# Reshaping an antibody Fv against dynein light chain Tctex-type 1

The target was dynein light chain Tctex-type 1 from Ochrophyta, a small subunit of the dynein motor. The site was a helical surface rich in small side chains, bordered by an acidic stretch near the N-terminus.

Target sequence: MDFVETGEEFLLEDVDTTIKSAIGSVLNDAVFNASKVNDWSNNIISSGLKGLQSLNRPFKYVLTVIIMQKNGAGLTTAVSTFWDATKDGLCKVTWENASMHCIVTVYGVSLNLDSPSETD

Starting Fv: VH: QVQLVQSGAELKKPGSSVKVSCKASGYTFTRYDMNWVKQAPGQGLEWIGRILVLSGRAHYNQDFKDKATLTVDKSTNTAYMELSSLRSEDTAVYYCARLRRLAFVDWGQGTLVTVSS VL: DIQMTQSPSTLSASVGDRVTITCKASENITILLSWYQQKPGKAPKLLIYGASILQTGVPSRFSGSGSGTDFTLTISSLQPDDFATYYCGQSLRDTFTFGQGTKVEVK

This is the structural model for those sequences.
Amino acid sequence: MDFVETGEEFLLEDVDTTIKSAIGSVLNDAVFNASKVNDWSNNIISSGLKGLQSLNRPFKYVLTVIIMQKNGAGLTTAVSTFWDATKDGLCKVTWENASMHCIVTVYGVSLNLDSPSETD
Amino acid sequence: QVQLVQSGAELKKPGSSVKVSCKASGYTFTRYDMNWVKQAPGQGLEWIGRILVLSGRAHYNQDFKDKATLTVDKSTNTAYMELSSLRSEDTAVYYCARLRRLAFVDWGQGTLVTVSS
Amino acid sequence: DIQMTQSPSTLSASVGDRVTITCKASENITILLSWYQQKPGKAPKLLIYGASILQTGVPSRFSGSGSGTDFTLTISSLQPDDFATYYCGQSLRDTFTFGQGTKVEVK
Repeated sequence: MDFVETGEEFLLEDVDTTIKSAIGSVLNDAVFNASKVNDWSNNIISSGLKGLQSLNRPFKYVLTVIIMQKNGAGLTTAVSTFWDATKDGLCKVTWENASMHCIVTVYGVSLNLDSPSETD
Repeated sequence: QVQLVQSGAELKKPGSSVKVSCKASGYTFTRYDMNWVKQAPGQGLEWIGRILVLSGRAHYNQDFKDKATLTVDKSTNTAYMELSSLRSEDTAVYYCARLRRLAFVDWGQGTLVTVSS
Repeated sequence: DIQMTQSPSTLSASVGDRVTITCKASENITILLSWYQQKPGKAPKLLIYGASILQTGVPSRFSGSGSGTDFTLTISSLQPDDFATYYCGQSLRDTFTFGQGTKVEVK
């Protein structure tokens, strides 16, 4: 089970949908191709950041992208953060087609740093 | 159970203003955008704008930025839309709607605003 | 703005018919399309989001397909409750836009 911490305005469902759209716009029905994955990764990040910007939420975003061929190998990823969990947010988005997996992790760092946390 | 309950119908004169309310219950009000949609008689749906409830920042359809003002009252879980300088073209049913998964999942019952001389 | 064009504007059908409504976007919106049903005097009701994902509580006779610019809503066997107006809506940009509507009426 993916554990996801989220700040007040970091809406996981909207972020997830936005990123799935970005991945699909680049990969769609493409077959894994090692010579193209760097371009695909850059295009996914660019499209994803543009989509996140259009949500009009007060965040700085960091995206990481993994593209993995479906060949039976296992993969695990883990994330740990030291931040304000009441303001900052994290979303791990998984996507797949017939030949590959794509995992995009979105980190949203709140621009509302002027407000003190009520939980210290 | 999510509910969006809107204020009652309004009959207004041209040049006046109206403020429509939308009281939310059944979910954490501050975690979702509130949106407003216009439907003129016999016409389709037109998005007016959205407000990020926690921050109070609003984003408008360009066609409505000089017409509509969106606000919220977090203490009462209520969103508001004010329409200014009313004209007959503003006669419509106005809906509030909650955005989830980039779709309008929950809708208020609608508020008929009638503008007549 | 991204314009959404529905076809047909009006459709006459009988109970049991297979009904197909199309929606075209003026630019690539990927899968960021939703379908709504509206009956007279009622608020719209979400049927489909993400082009093809059925909203909870919506009967399985409804389905959506497509990506990019061309999308389809299908009702596999029309029921009396399905006579209504249907709208598509796009959510790619921070300005959301709807199709002009398709009225499904009794033949």

All structures and binding effects here were computed rather than measured. H: and L: mark the Fv's heavy and light chains, each numbered sequentially, and unprefixed residues belong to the target. Each round started from the best design so far, called the reference.

## Round 1: H:R31V and H:L54R

If you made H:R31V and H:L54R in this binder, predicted binding went down. H:R31 had brushed the stretch from T6 to L11, and H:L54 had rested against E9. The variant could not be placed reliably, so there was no evidence that the new arginine paired with the nearby glutamates. The starting design remained the reference.

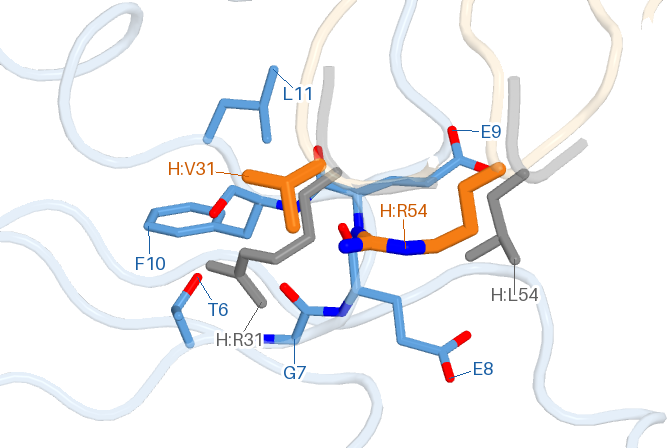
H:L54R and H:R31V overlaid on the earlier pose near E8, E9, F10 and L11, with old side chains gray, new ones orange and target residues blue. Dashes in these pictures mark polar contacts in a single prediction; the text counts only contacts that most of the models share.

## Round 2: H:Y32A and L:I31F

Within the binder, H:Y32A with L:I31F greatly increased predicted affinity. L:I31 had made no lasting contact, whereas the phenylalanine lay against S21, A22, S25 and S47, small residues that plausibly left room for a flat ring. H:Y32 had grazed L11 and E13, and the alanine just reached R57.

The pose also shifted: H:R100 gained a salt bridge to D14, while H:R101 lost its bridge to E13 and moved against T17. Either substitution could have driven this, and both were carried forward.

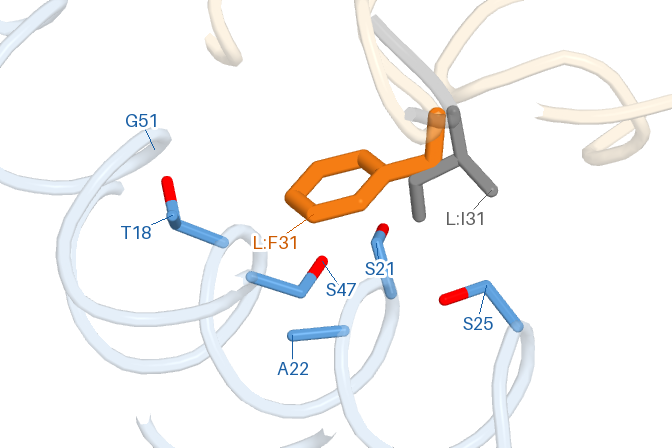
L:I31F near S21, A22, S25 and S47, with the old binder overlaid on the new pose.

## Round 3: H:L52V and L:L92S

Against the reference, the H:L52V and L:L92S variant lost heavily on predicted affinity. L:L92 had leaned on K50, but serine only skimmed K50 and S54. Shortening H:L52 removed a faint contact with N56, and H:H59 lost its hydrogen bond and packing there too. Both leucines may have supplied useful nonpolar bulk, and both stayed.

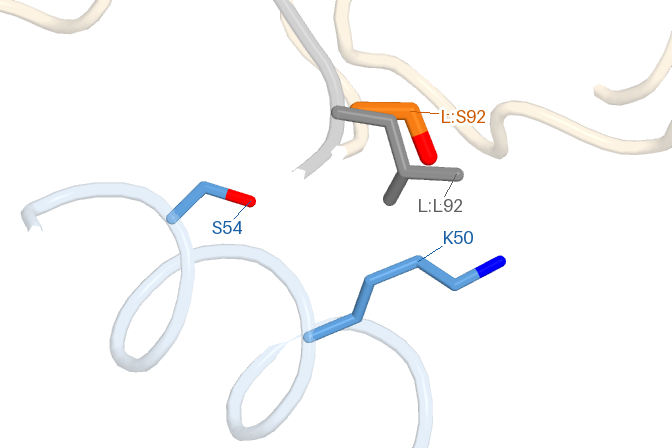
L:L92S beside K50 and S54.

## Round 4: H:L102R and L:T30V

H:L102R with L:T30V was flagged in the prediction as probably much looser than the reference. H:L102 had covered G51, S54 and L55, and L:T30 had touched K50. No dependable pose emerged, and the pair was dropped. Burying a charge in the leucine's place was a plausible cost.

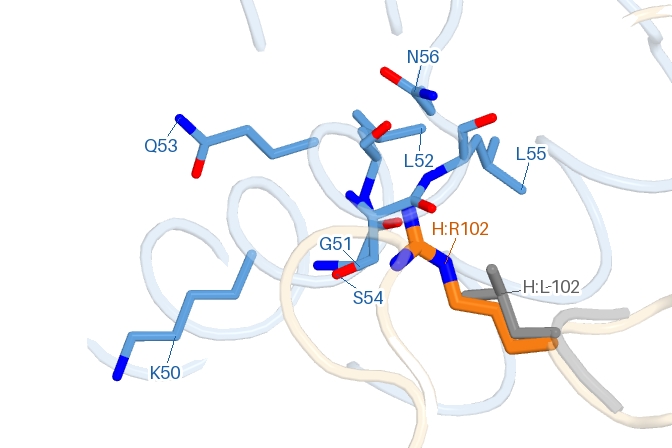
H:L102R overlaid on the earlier pose near G51, S54 and L55.

## Round 5: H:D33Y and L:T30D

With the reference as the baseline, H:D33Y plus L:T30D sharply lowered predicted affinity. Tyrosine could not replace the salt bridge from H:D33 to R57. An aspartate at L:30 might have been expected to suit neighboring K50, but the variant had no trustworthy pose in which to check. Neither was kept.

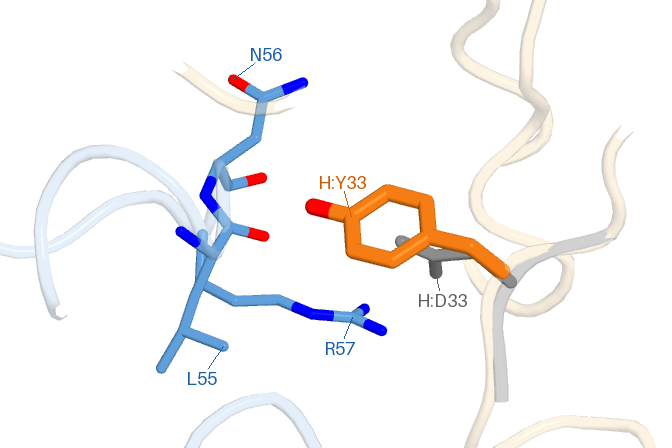
H:D33Y overlaid on the earlier pose near L55, N56 and R57.

## Round 6: H:R101T and L:F31E

If you made H:R101T and L:F31E, modelled binding went down. The glutamate touched S21 and G24, giving up the ring's contacts with A22, S25 and S47. At H:101, packing against T17 gave way to a backbone hydrogen bond with D14. The pose shifted, and H:R100 lost its salt bridge to D14. A carboxylate probably suited the ring's uncharged patch poorly, and the reference stood.

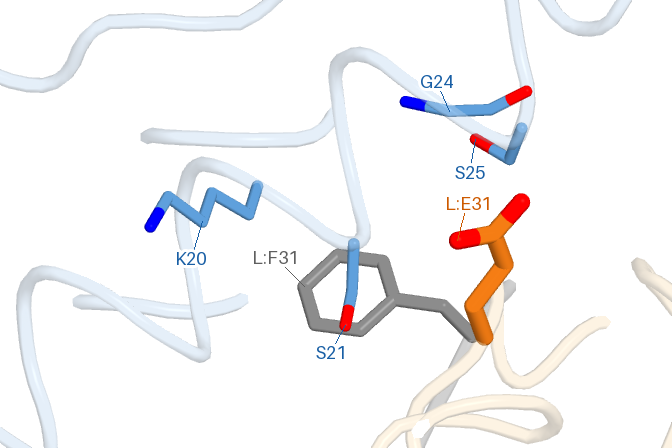
L:F31E near K20, S21, G24 and S25, with the old binder overlaid on the new pose.

## Round 7: H:R50L and L:L92Y

Within the binder, H:R50L with L:L92Y greatly decreased computed affinity. H:R50 had hydrogen-bonded to the L55 backbone, which a leucine side chain cannot do, and tyrosine added bulk where L:L92 had met K50. The binding mode was too uncertain to apportion blame, and both were discarded.

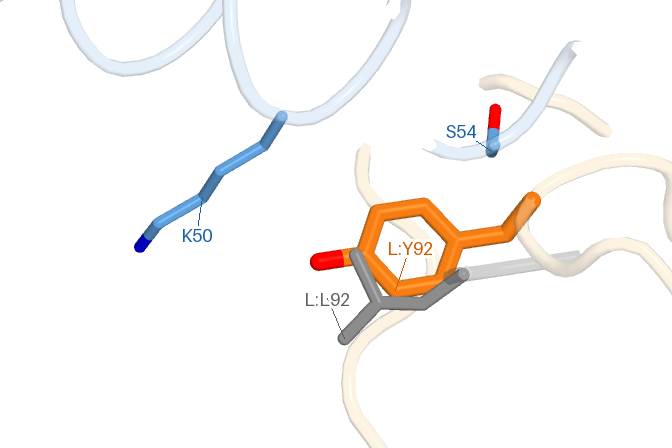
L:L92Y beside K50 and S54.

## Round 8: L:F31H and L:G50E

Against the reference, the L:F31H and L:G50E variant lost by a wide margin on predicted affinity and yielded no convincing pose. Histidine offered S21, A22, S25 and S47 a smaller, more polar ring, while glutamate added size and charge where glycine had grazed S21. Either could have disturbed the fit, and neither was kept.

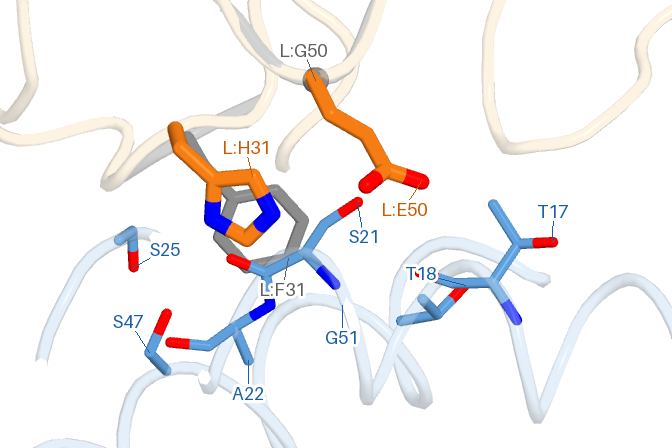
L:F31H and L:G50E overlaid on the earlier pose near S21, A22, S25 and S47.

## Round 9: H:L99R and L:R93M

H:L99R with L:R93M was flagged in the prediction as probably tighter than the reference. H:L99 had lacked a stable contact, but arginine hydrogen-bonded to N56 and the backbone of S54 and L55. Helix ends often expose carbonyls that suit such a long donor. L:M93 kept the backbone hydrogen bond to S54, added another to N56 and settled against Q53.

The pair became the reference despite losing the H:D33 salt bridge to R57 and the H:H59 contacts with N56.

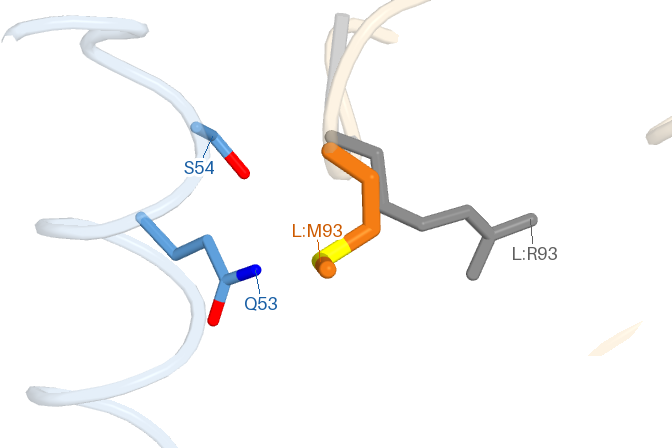
L:R93M beside Q53 and S54.

## Round 10: H:L54Y and L:S91E

With the reference as the baseline, H:L54Y plus L:S91E kept predicted affinity about level. Tyrosine retained the leucine's contacts with E8 and E9 and reached P116, while L:91 lost its backbone hydrogen bond to S54. Salt bridges formed from H:R31 to E8 and H:D33 to R57, but the H:R101 backbone released D14. Gains and losses may have cancelled, and the reference stayed.

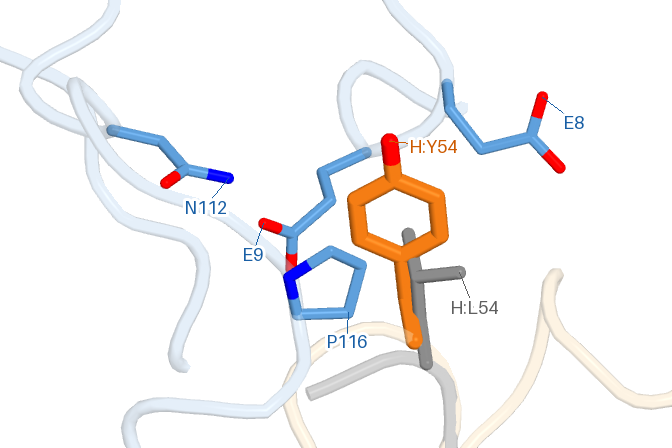
H:L54Y with E8, E9, N112 and P116.

## Round 11: H:L54I and L:I53M

If you made H:L54I and L:I53M, predicted binding more or less stayed put. Isoleucine lay against E8 and E9 as leucine had, and L:53 only brushed S21 with either side chain. These conservative substitutions were not carried forward.

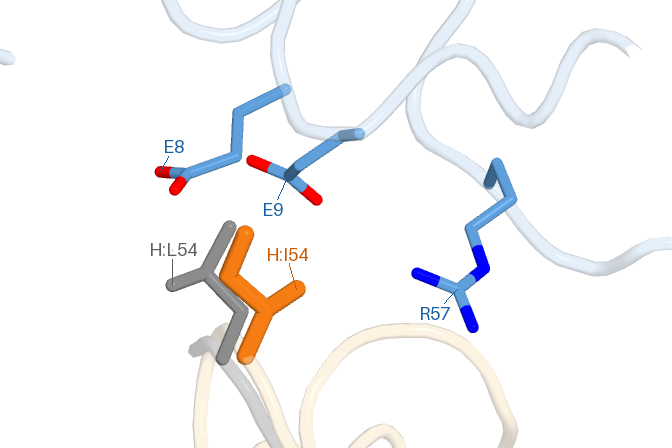
H:L54I with E8, E9 and R57.

## Round 12: H:R101Y and L:T30V

Within the binder, H:R101Y with L:T30V increased predicted affinity. Tyrosine preserved the arginine's T17 contact and backbone hydrogen bond to D14, and it also lay across E13 and D14 and hydrogen-bonded to E13. The arginine had no salt bridge in this pose, so a hydroxyl-bearing ring plausibly used the space better.

L:V30 touched S47 as threonine had, and L:M93 gained contact with K50. Both substitutions entered the reference. The valine's acceptance here pointed toward H:L102R as the problem in round 4, although the backgrounds differed.

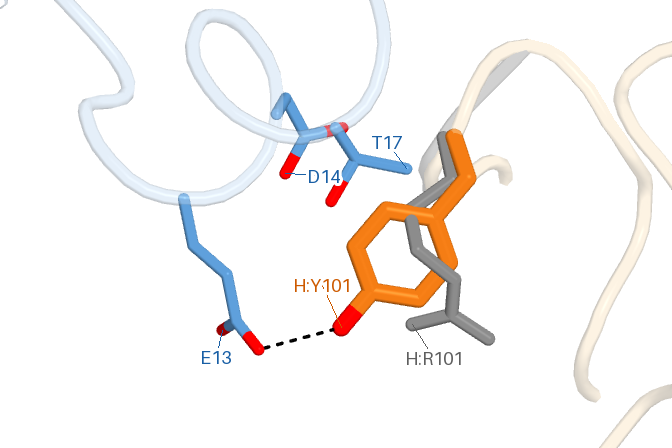
H:R101Y with E13, D14 and T17.

## Round 13: H:R31W and L:V30N

Against the reference, the H:R31W and L:V30N variant lost badly on modelled affinity. H:R31 had hydrogen-bonded to the backbone of E8 and F10 while resting on L11, an arrangement tryptophan was unlikely to copy. Asparagine made the side chain facing S47 polar. Without a credible pose the cause stayed open, and both were dropped.

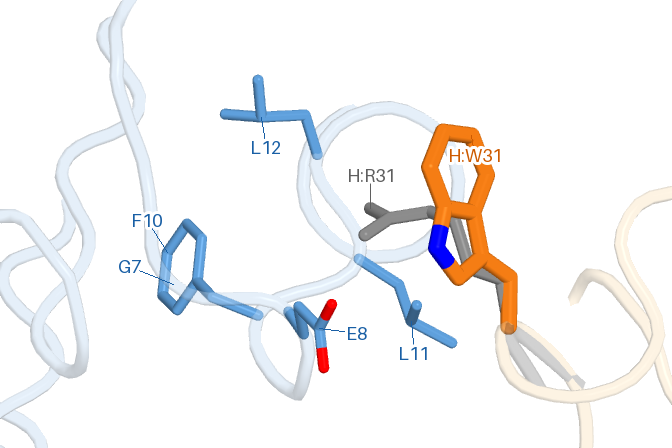
H:R31W overlaid on the earlier pose near E8, F10 and L11.

## Round 14: H:R99D and L:F31Y

H:R99D with L:F31Y was flagged in the prediction as probably looser than the reference. Aspartate, short and unable to donate hydrogen bonds, lost the arginine's hold on S54, L55 and N56, and H:R50 lost its hydrogen bond to N56. L:Y31 retained most of the ring's packing and added hydrogen bonds to T18 and the S47 backbone. That made H:R99D the likelier culprit, but neither was kept.

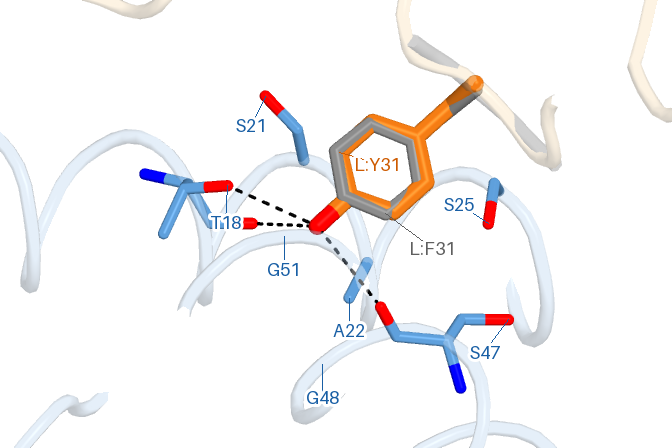
L:F31Y with T18, S21, A22, S25 and S47.

## Round 15: H:R31K and L:S52N

With the reference as the baseline, H:R31K plus L:S52N left predicted affinity roughly unchanged. Lysine gave up the hydrogen bonds to the E8 and F10 backbone and merely grazed E8, L11 and R57, while L:52 remained disengaged. The contacts did not explain the tie, though retaining a positive charge may have been enough. The reference stood.

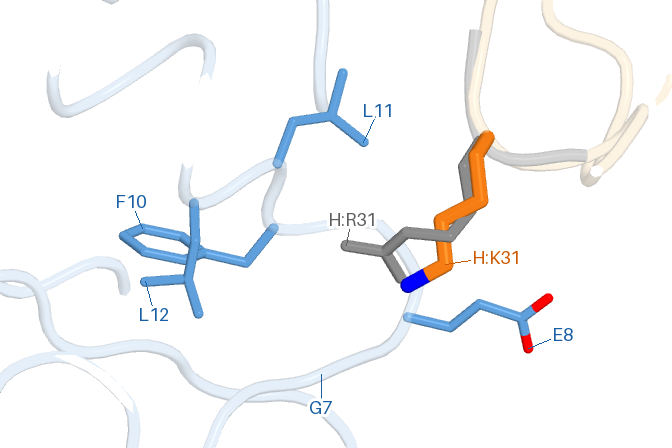
H:R31K near E8, F10 and L11.

## The resulting design

The best design came from round 12 and was predicted to bind far better than the start. It carried H:Y32A, H:L99R, H:R101Y, L:T30V, L:I31F and L:R93M.

Final Fv: VH: QVQLVQSGAELKKPGSSVKVSCKASGYTFTRADMNWVKQAPGQGLEWIGRILVLSGRAHYNQDFKDKATLTVDKSTNTAYMELSSLRSEDTAVYYCARRRYLAFVDWGQGTLVTVSS VL: DIQMTQSPSTLSASVGDRVTITCKASENIVFLLSWYQQKPGKAPKLLIYGASILQTGVPSRFSGSGSGTDFTLTISSLQPDDFATYYCGQSLMDTFTFGQGTKVEVK

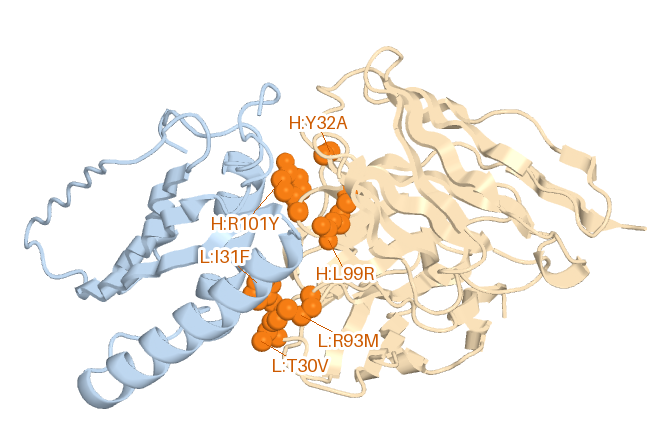
The final complex, with the target pale blue, the binder pale orange and side chains that differ from the start as orange spheres.

## What the predictions favored

Substitutions always came in pairs, so preferences at single positions remained inferences. The predictions favored a phenyl ring at L:31 over the small residues around A22 and S47, and a long hydrogen-bond donor, arginine, at H:99 facing S54 to N56. Acidic E13 and D14 suited arginine at H:100 alongside tyrosine at H:101. Nonpolar side chains at H:102, L:92 and L:93 suited the stretch from K50 to L55, with H:R50 bonding to N56 and a basic residue at H:31 facing the acidic loop. H:54 tolerated leucine, isoleucine or tyrosine.

The predictions argued against acids at L:31 or H:99, arginine at H:102, valine or tryptophan at H:31, and trimming H:L52 and L:L92 together.